The target is the methicillin resistance regulatory protein MecI from Tissierellales: MRLSNSELNVMEVIWNEKYINERNEIQALEVAKVLEKELGWKRNTTYTVLKKLIDKGAIERYYPNYTIKPLVSKEEIAITETERLIDGIFKGSAINYLSTFLSTKKLSSKDIEEIKKMLDKLDKA

The starting design is a 64-residue, three-helix minibinder: SRDSELAVEEALMLAFQLVAEGGPPTDEQLREAGERVVRRVGNKMPLDDAISMVKIFVRALRNQ

Modelled complex:
């Protein structure tokens, strides 16, 4: 599953233990309040992105109070992005090594971006 | 690309070897590993990038 930068901004709030309750849930209004404070987002921007995340299956909406719960972990998104990079490079042959590696939370999103920059530079040389 | 495949494969293999030797790798070991990555891609990759890639993989493997 690919998430845009806007979608990742929302998911970082939903994944943050600071904001979620013991049931791993947060109200959409709370997500909107956090993003308004931190990024200056208007509430309708947050709700538009939440709808896109529901449509993608990244979060689930519960009634009646627009309570949301993540359906994907930060780790699953990070693994998916790394597998896409490696699959493009190795046509699947190295994916088993890196999939095992990534299932143990060894590469951060920052590490993946650094490696991608190095490889992009190498491909252009 | 093929060069990207070779660079990542070599760096990851060398990172596994360095971790298997135990203890943190020395700067000399990391430089030698980076030089092997650079040679694997026909000297198309800056040495500093190759060393950094090996360092990233070593750190990730050691944080189990």
């Amino acid at each position: 599953m690919r998430l845009s930068n806007s979608e990742l901004n929302v998911m970082e709030v939903i994944w943050n233990e600071k904001y979620i309750n013991e049931r791993n849930e947060i109200q959409a209004l709370e997500v909107a309040k956090v993003l308004e404070k931190e990024l200056g987002w208007k509430r309708n921007t947050t709700y538009t992105v939440l709808k896109k995340l529901i449509d993608k299956g990244a979060i689930e909406r519960y009634y009646p109070n627009y309570t949301i719960k993540p359906l994907v972990s930060k780790e699953e998104i990070a693994i998916t992005e790394t597998e896409r990079l490696i699959d493009g490079i190795f046509k699947g042959s190295a994916i088993n090594y890196l999939s095992t590696f990534l299932s143990t939370k060894k590469l951060s999103s920052k590490d993946i971006e650094e490696i991608k920059k190095m490889l992009d530079k190498l491909d252009k040389a | 690309s093929r060069d990207s495949e070779l660079a990542v494969e070599e760096a990851l293999m060398l990172a596994f070897q360095l971790v298997a030797e135990g203890g943190p790798p020395t700067d000399e070991q990391l430089r030698e590993a980076g030089e092997r990555v650079v040679r694997r891609v026909g000297n198309k990759m800056p040495l500093d990038d190759a060393i950094s890639m090996v360092k990233i993989f070593v750190r990730a493997l050691r944080n189990q």

The site is mostly helical. Binder helices 1 and 3 initially meet a hydrophobic surface that includes target L98, F101, I115, M118, L119 and L122, with polar links to target D111, K121 and D123. Throughout, residues numbered up to 64 are the binder's, and higher numbers are the target's.

Every structure and effect described here is computed, and none is measured. Each mutant is made from, and compared with, the template, meaning the best design so far.

What happens when the starting design takes F to H at position 16 and E to K at position 21?

Prediction: Predicted affinity rises, and this mutant becomes the template. Neither original residue on helix 1 holds a steady target contact. H16 now rests against target T82, and binder E9 gains contact with I86. K21 still has no steady partner, but the two replacements cannot be credited separately.

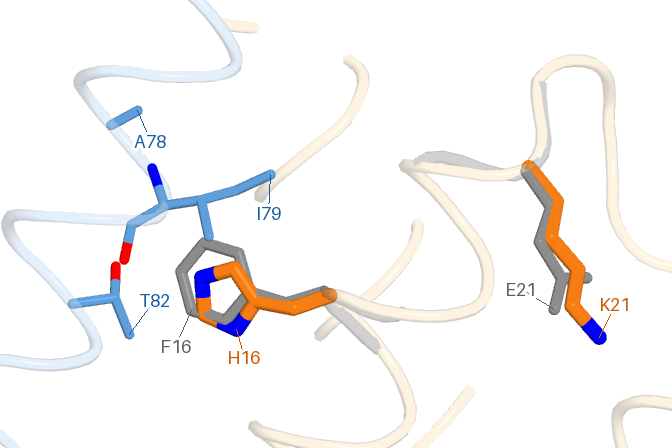
F to H at position 16 and E to K at position 21 near target A78, I79 and T82 (blue), with the old side chains (gray) overlaid on the new (orange). Throughout, dashed lines are the polar contacts of just the one model drawn; the text goes by what most predictions agree on, which may be fewer bonds.

How does the template respond to S to V at position 4 and Q to A at position 17?

Prediction: The pair is predicted to stabilize the complex and is kept. V4 gives up serine's hydrogen bond to target D123 but nestles among I95, L119, L122 and D123. A17 meets target E75 and I79, where glutamine had no lasting contact. Binder E5 also gains hydrogen bonds to S93 and the backbone of A94 and I95. A closer fit of helix 1 plausibly outweighs some packing lost elsewhere.

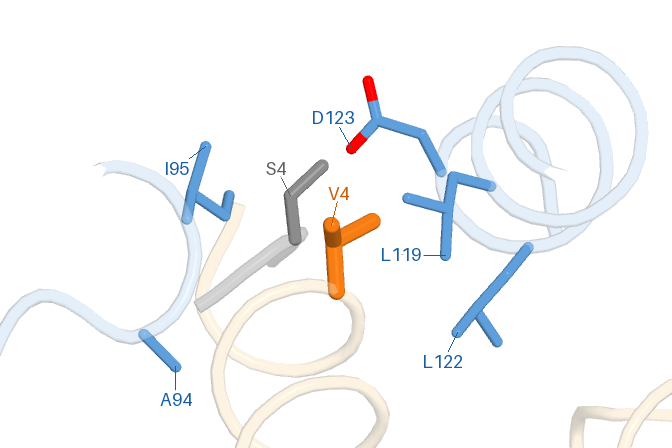
S to V at position 4, with target I95, L119, L122 and D123.

What follows from E to H at position 9, L to F at position 12 and L to Q at position 61?

Prediction: Predicted affinity falls sharply, so the template stands. Position 9 leaves target A94 and only grazes I86, position 12 moves from Y97 to T82, and Q61 on helix 3 loses F101. The hydrogen bonds from E5 to the target backbone also disappear. These losses apparently outweigh removing a negative charge near target D87.

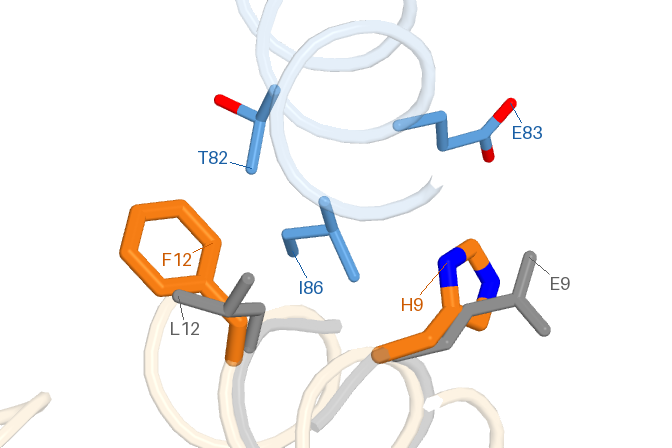
L to F at position 12 and E to H at position 9, overlaid near target T82, E83 and I86.

What is the effect of A to W at position 7, D to Y at position 49 and L to W at position 61?

Prediction: These replacements are predicted to destabilize the complex and are dropped. W7 reaches target L119 and L122, where alanine only brushed L122, and W61 retains F101. However, Y49 forfeits the salt bridge to target K121, and binder V4 and V8 lose L119, perhaps crowded out by W7.

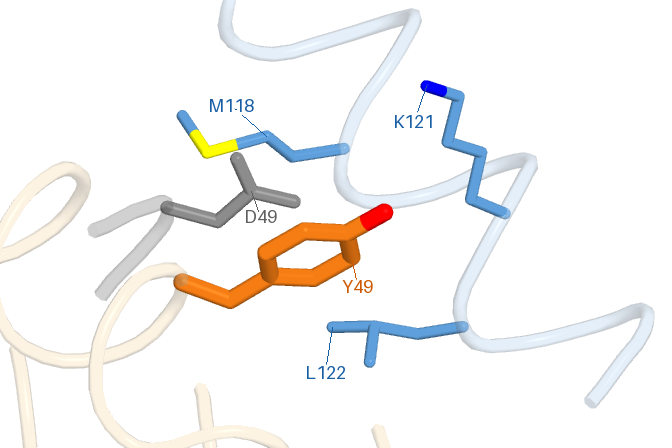
D to Y at position 49, with target M118, K121 and L122.

How does a mutant with V to T at position 4 and E to M at position 5 fare?

Prediction: There is a large fall in predicted affinity, and neither replacement is kept. T4 loses target I95 and D123, and the binder shifts. M5 lies against I86, and its side chain cannot reproduce glutamate's hydrogen bonds to S93, A94 and I95, which may help position helix 1.

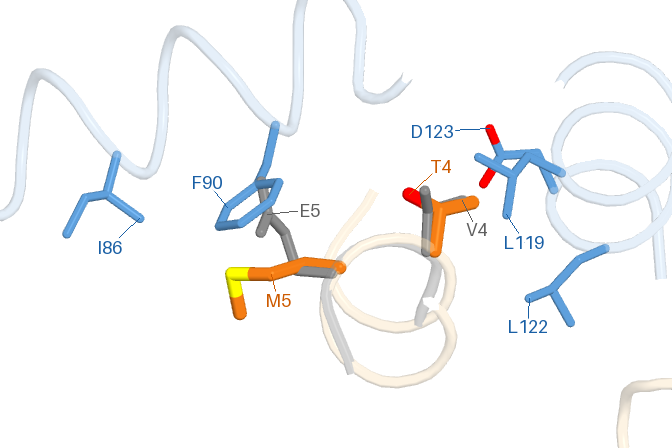
E to M at position 5 and V to T at position 4, overlaid near target I86, F90, L119 and L122.

What do L to E at position 12 and L to D at position 61 do?

Prediction: They are predicted to destabilize the complex greatly, leaving the template unchanged. In a shifted pose, E12 trades target Y97 for F101 and a salt bridge with K105, while D61 loses F101. The new ion pair probably cannot repay the cost of putting charges where leucines covered aromatic rings.

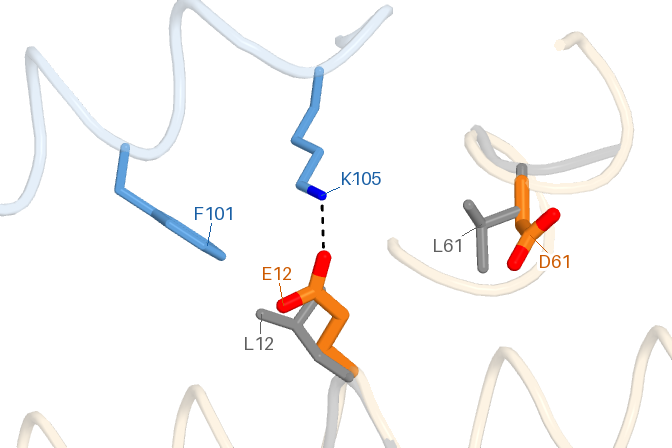
L to E at position 12 and L to D at position 61, overlaid near target F101 and K105.

What about M to K at position 13 alone?

Prediction: Predicted affinity rises, and K13 enters the template. Lysine's long hydrocarbon stem preserves methionine's packing against target I79, T82 and E83. Its charged tip adds a salt bridge to E83, the likely source of the gain.

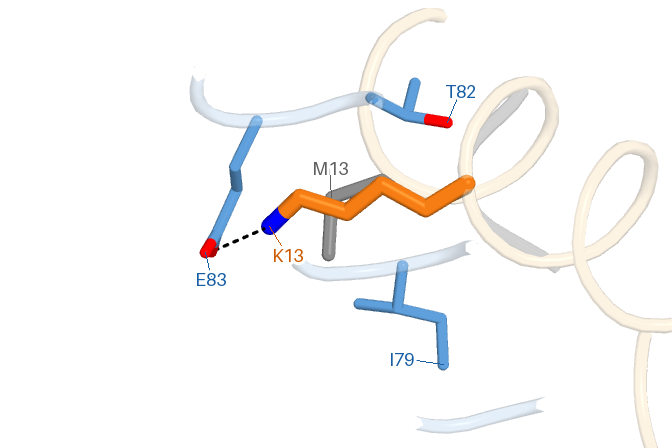
M to K at position 13, with target I79, T82 and E83.

What results from E to N at position 9 with F to L at position 57?

Prediction: The combination is predicted to stabilize the complex and carries forward. N9 keeps the contact with target A94 while removing a negative charge, which may ease repulsion from D87. On helix 3, position 57 exchanges target L98 and I115 for F101. Either replacement could be responsible, and the gain comes despite loss of the K13 salt bridge.

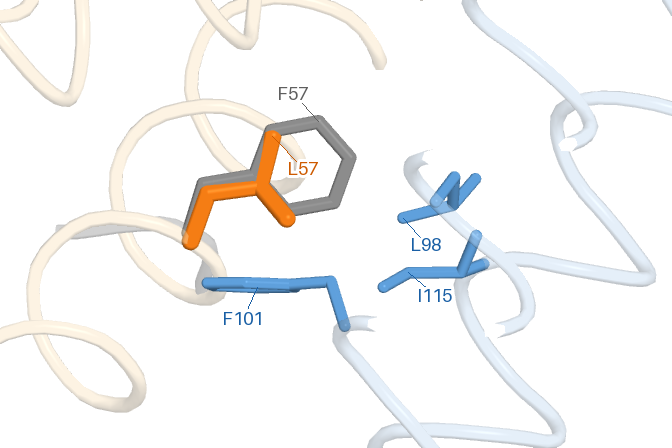
F to L at position 57, with target L98, F101 and I115.

How does L to G at position 12 affect the complex?

Prediction: Predicted affinity falls steeply, and L12 stays. Leucine lies against target A94 and Y97, whereas glycine scarcely reaches T82 and Y97. This single replacement suggests that the leucine's packing matters, though glycine's flexibility may also weaken helix 1.

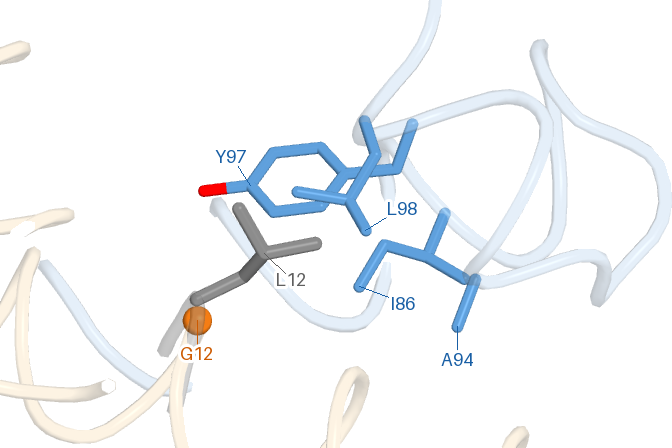
L to G at position 12, with target I86, A94, Y97 and L98.

What does A to T at position 20 change?

Prediction: Predicted affinity falls, so the template keeps alanine. T20 still touches target K74 and adds a hydrogen bond to E75, but the backbone hydrogen bond to K74 is lost. The exchange may be unfavorable, and branched threonine generally suits a helix less well.

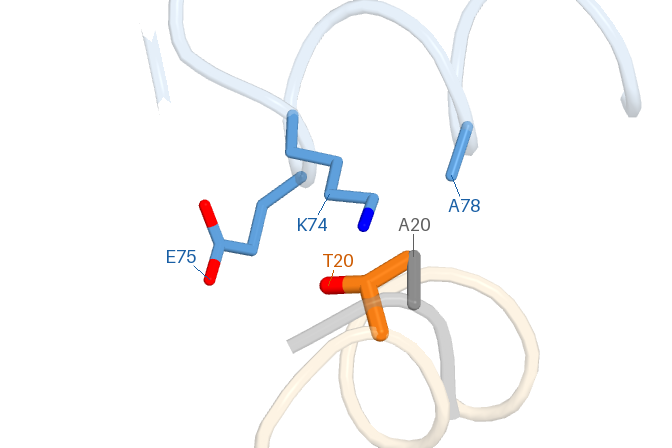
A to T at position 20, with target K74, E75 and A78.

Where do N to E at position 9, K to E at position 21 and L to F at position 57 lead?

Prediction: Restoring these starting residues is predicted to destabilize the complex strongly, and the mutant is set aside. In the template, K21 now forms a salt bridge with target E75. E21 puts a like charge there, as E9 does near D87. Repulsion is a plausible cause, since F57 actually adds contact with target L98 and I115.

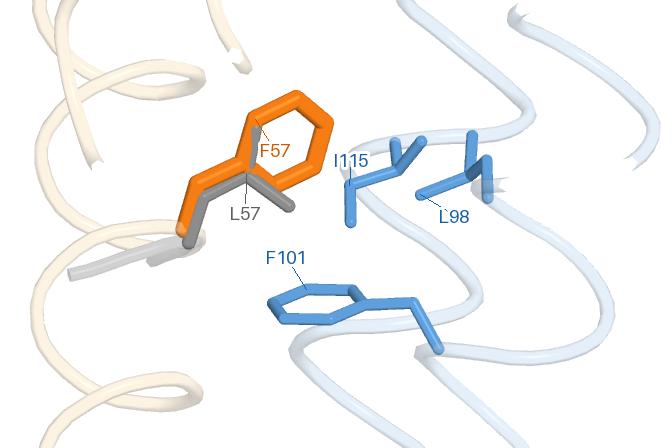
L to F at position 57, with target L98, F101 and I115.

What happens with H to S at position 16, V to A at position 38 and M to L at position 53?

Prediction: Predicted affinity rises, making this the template. S16 hydrogen bonds to target T82, replacing histidine's packing there and its bond to Y97. L53 sits against I115 and M118, where methionine only skimmed M118 and L119. Position 38 on helix 2 has no steady target contact before or after, so the contacts reveal no role for it. The individual contributions remain unresolved.

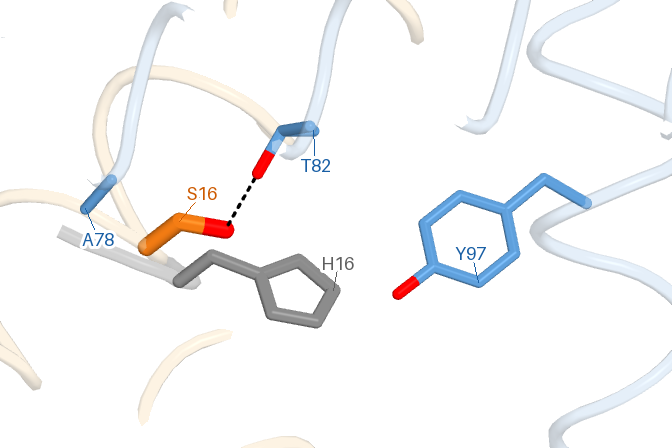
H to S at position 16, with target A78, T82 and Y97.

How do L to V at position 12, L to F at position 57 and L to H at position 61 fare together?

Prediction: Predicted affinity falls a long way, and the leucines are retained. In the template, each touches target F101, with L12 also meeting A94 and Y97. V12 and H61 make no stable contact, and F57 turns to I115. Uncovering the target's aromatic patch probably explains much of the loss.

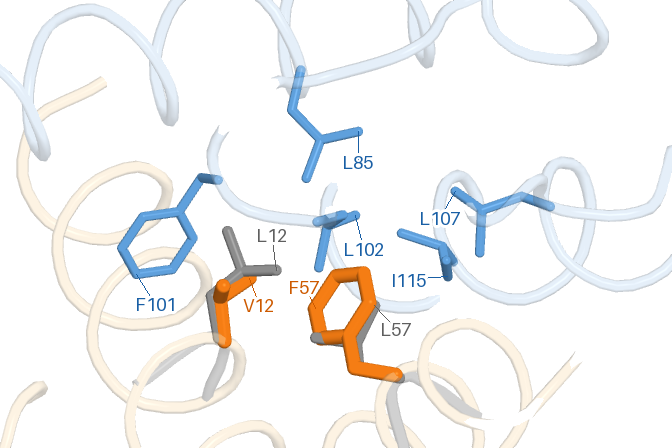
L to V at position 12 and L to F at position 57, overlaid near target L85, F101 and I115.

What comes of L to K at position 12 and S to T at position 16?

Prediction: The pair is predicted to destabilize the complex severely and is discarded. K12 hydrogen bonds to target Y97 but loses leucine's packing, and T16 loses the bond to T82. The binder moves, and E5 releases S93. Again, a polar link seems a poor substitute for leucine at position 12.

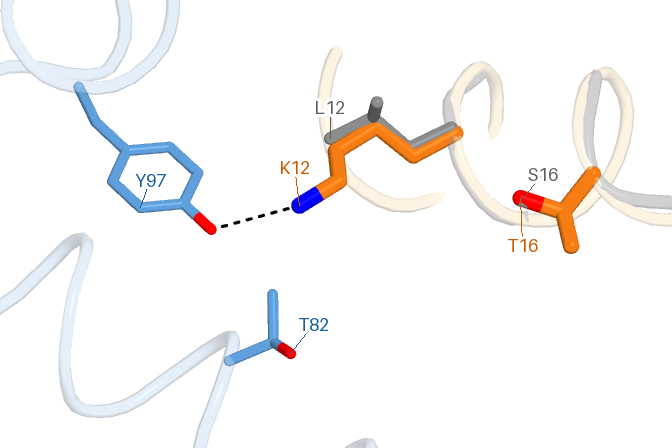
L to K at position 12 and S to T at position 16, overlaid near target T82 and Y97.

What is the effect of A to D at position 17?

Prediction: Predicted affinity falls sharply, so A17 remains. Alanine fits against target E75 and I79, whereas aspartate holds neither, and binder E5 loses its bonds to S93 and A94. A carboxylate likely sits poorly beside an acid and a hydrophobic side chain, disturbing contacts along helix 1.

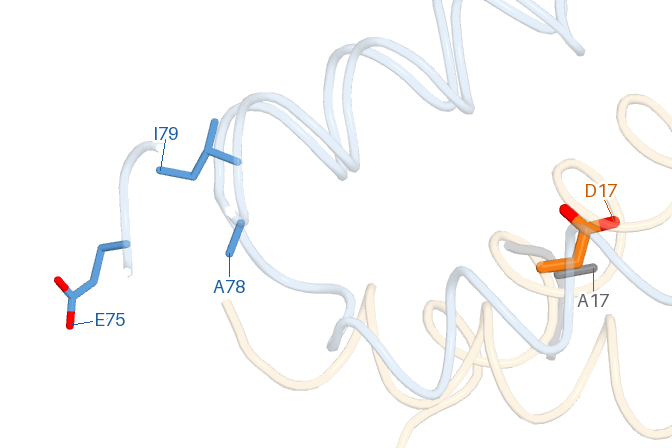
A to D at position 17, with target E75, A78 and I79.

What follows from V to M at position 8, D to Y at position 49 and L to Y at position 53?

Prediction: The replacements are predicted to destabilize the complex greatly and are not adopted. The mutant cannot be placed reliably, so its contacts are unknown. In the template, V8 fits among target A94, I95, L98 and L119, D49 pairs with K121, and L53 meets I115 and M118. Larger side chains may overfill these spaces, but that is conjecture.

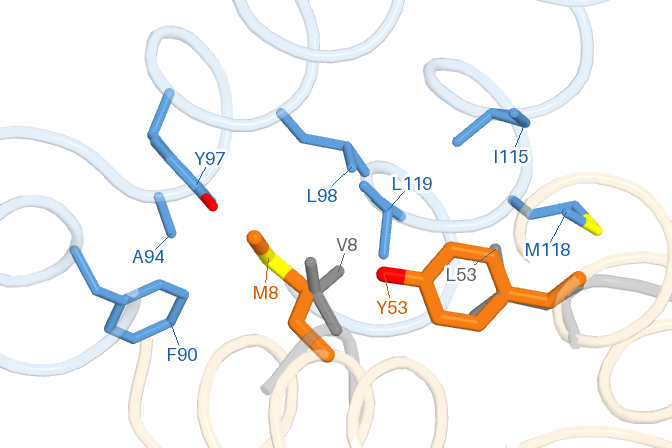
V to M at position 8 and L to Y at position 53, with target A94, L98, I115, M118 and L119.

The best design overall is the last template: SRDVELAVNEALKLASALVAKGGPPTDEQLREAGERVARRVGNKMPLDDAISLVKILVRALRNQ

It carries V4, N9, K13, S16, A17, K21, A38, L53 and L57. Its predicted affinity is far above that of the starting design, and its interface is modelled with confidence.

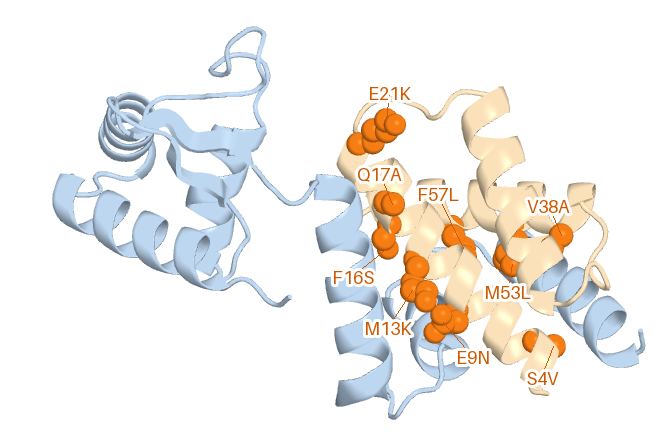
The final complex, with the target pale blue, the binder pale orange and side chains that differ from the start as orange spheres.

Against MecI, the predictions favor a hydrophobic center of moderately sized aliphatic side chains. Binder V4 and V8 cover target I95 and L119, while L53 and I56 meet I115. Leucines 12, 57 and 61 gather around F101, with L12 also reaching A94 and Y97. Of these, L12 has the most direct support, since it is tested alone.

Around that center, the predictions favor matched polar groups: binder E5 for target S93 and the adjoining backbone, S16 for T82, D49 for K121 and R59 for D111. Along the target's acidic stretch from E75 to D87, they favor neutral N9, lysines at 13 and 21, and small alanines at 17 and 20. They disfavor negative charges facing that stretch and polar residues at 12 or 61, and, less certainly, bulkier side chains at 8, 49 and 53.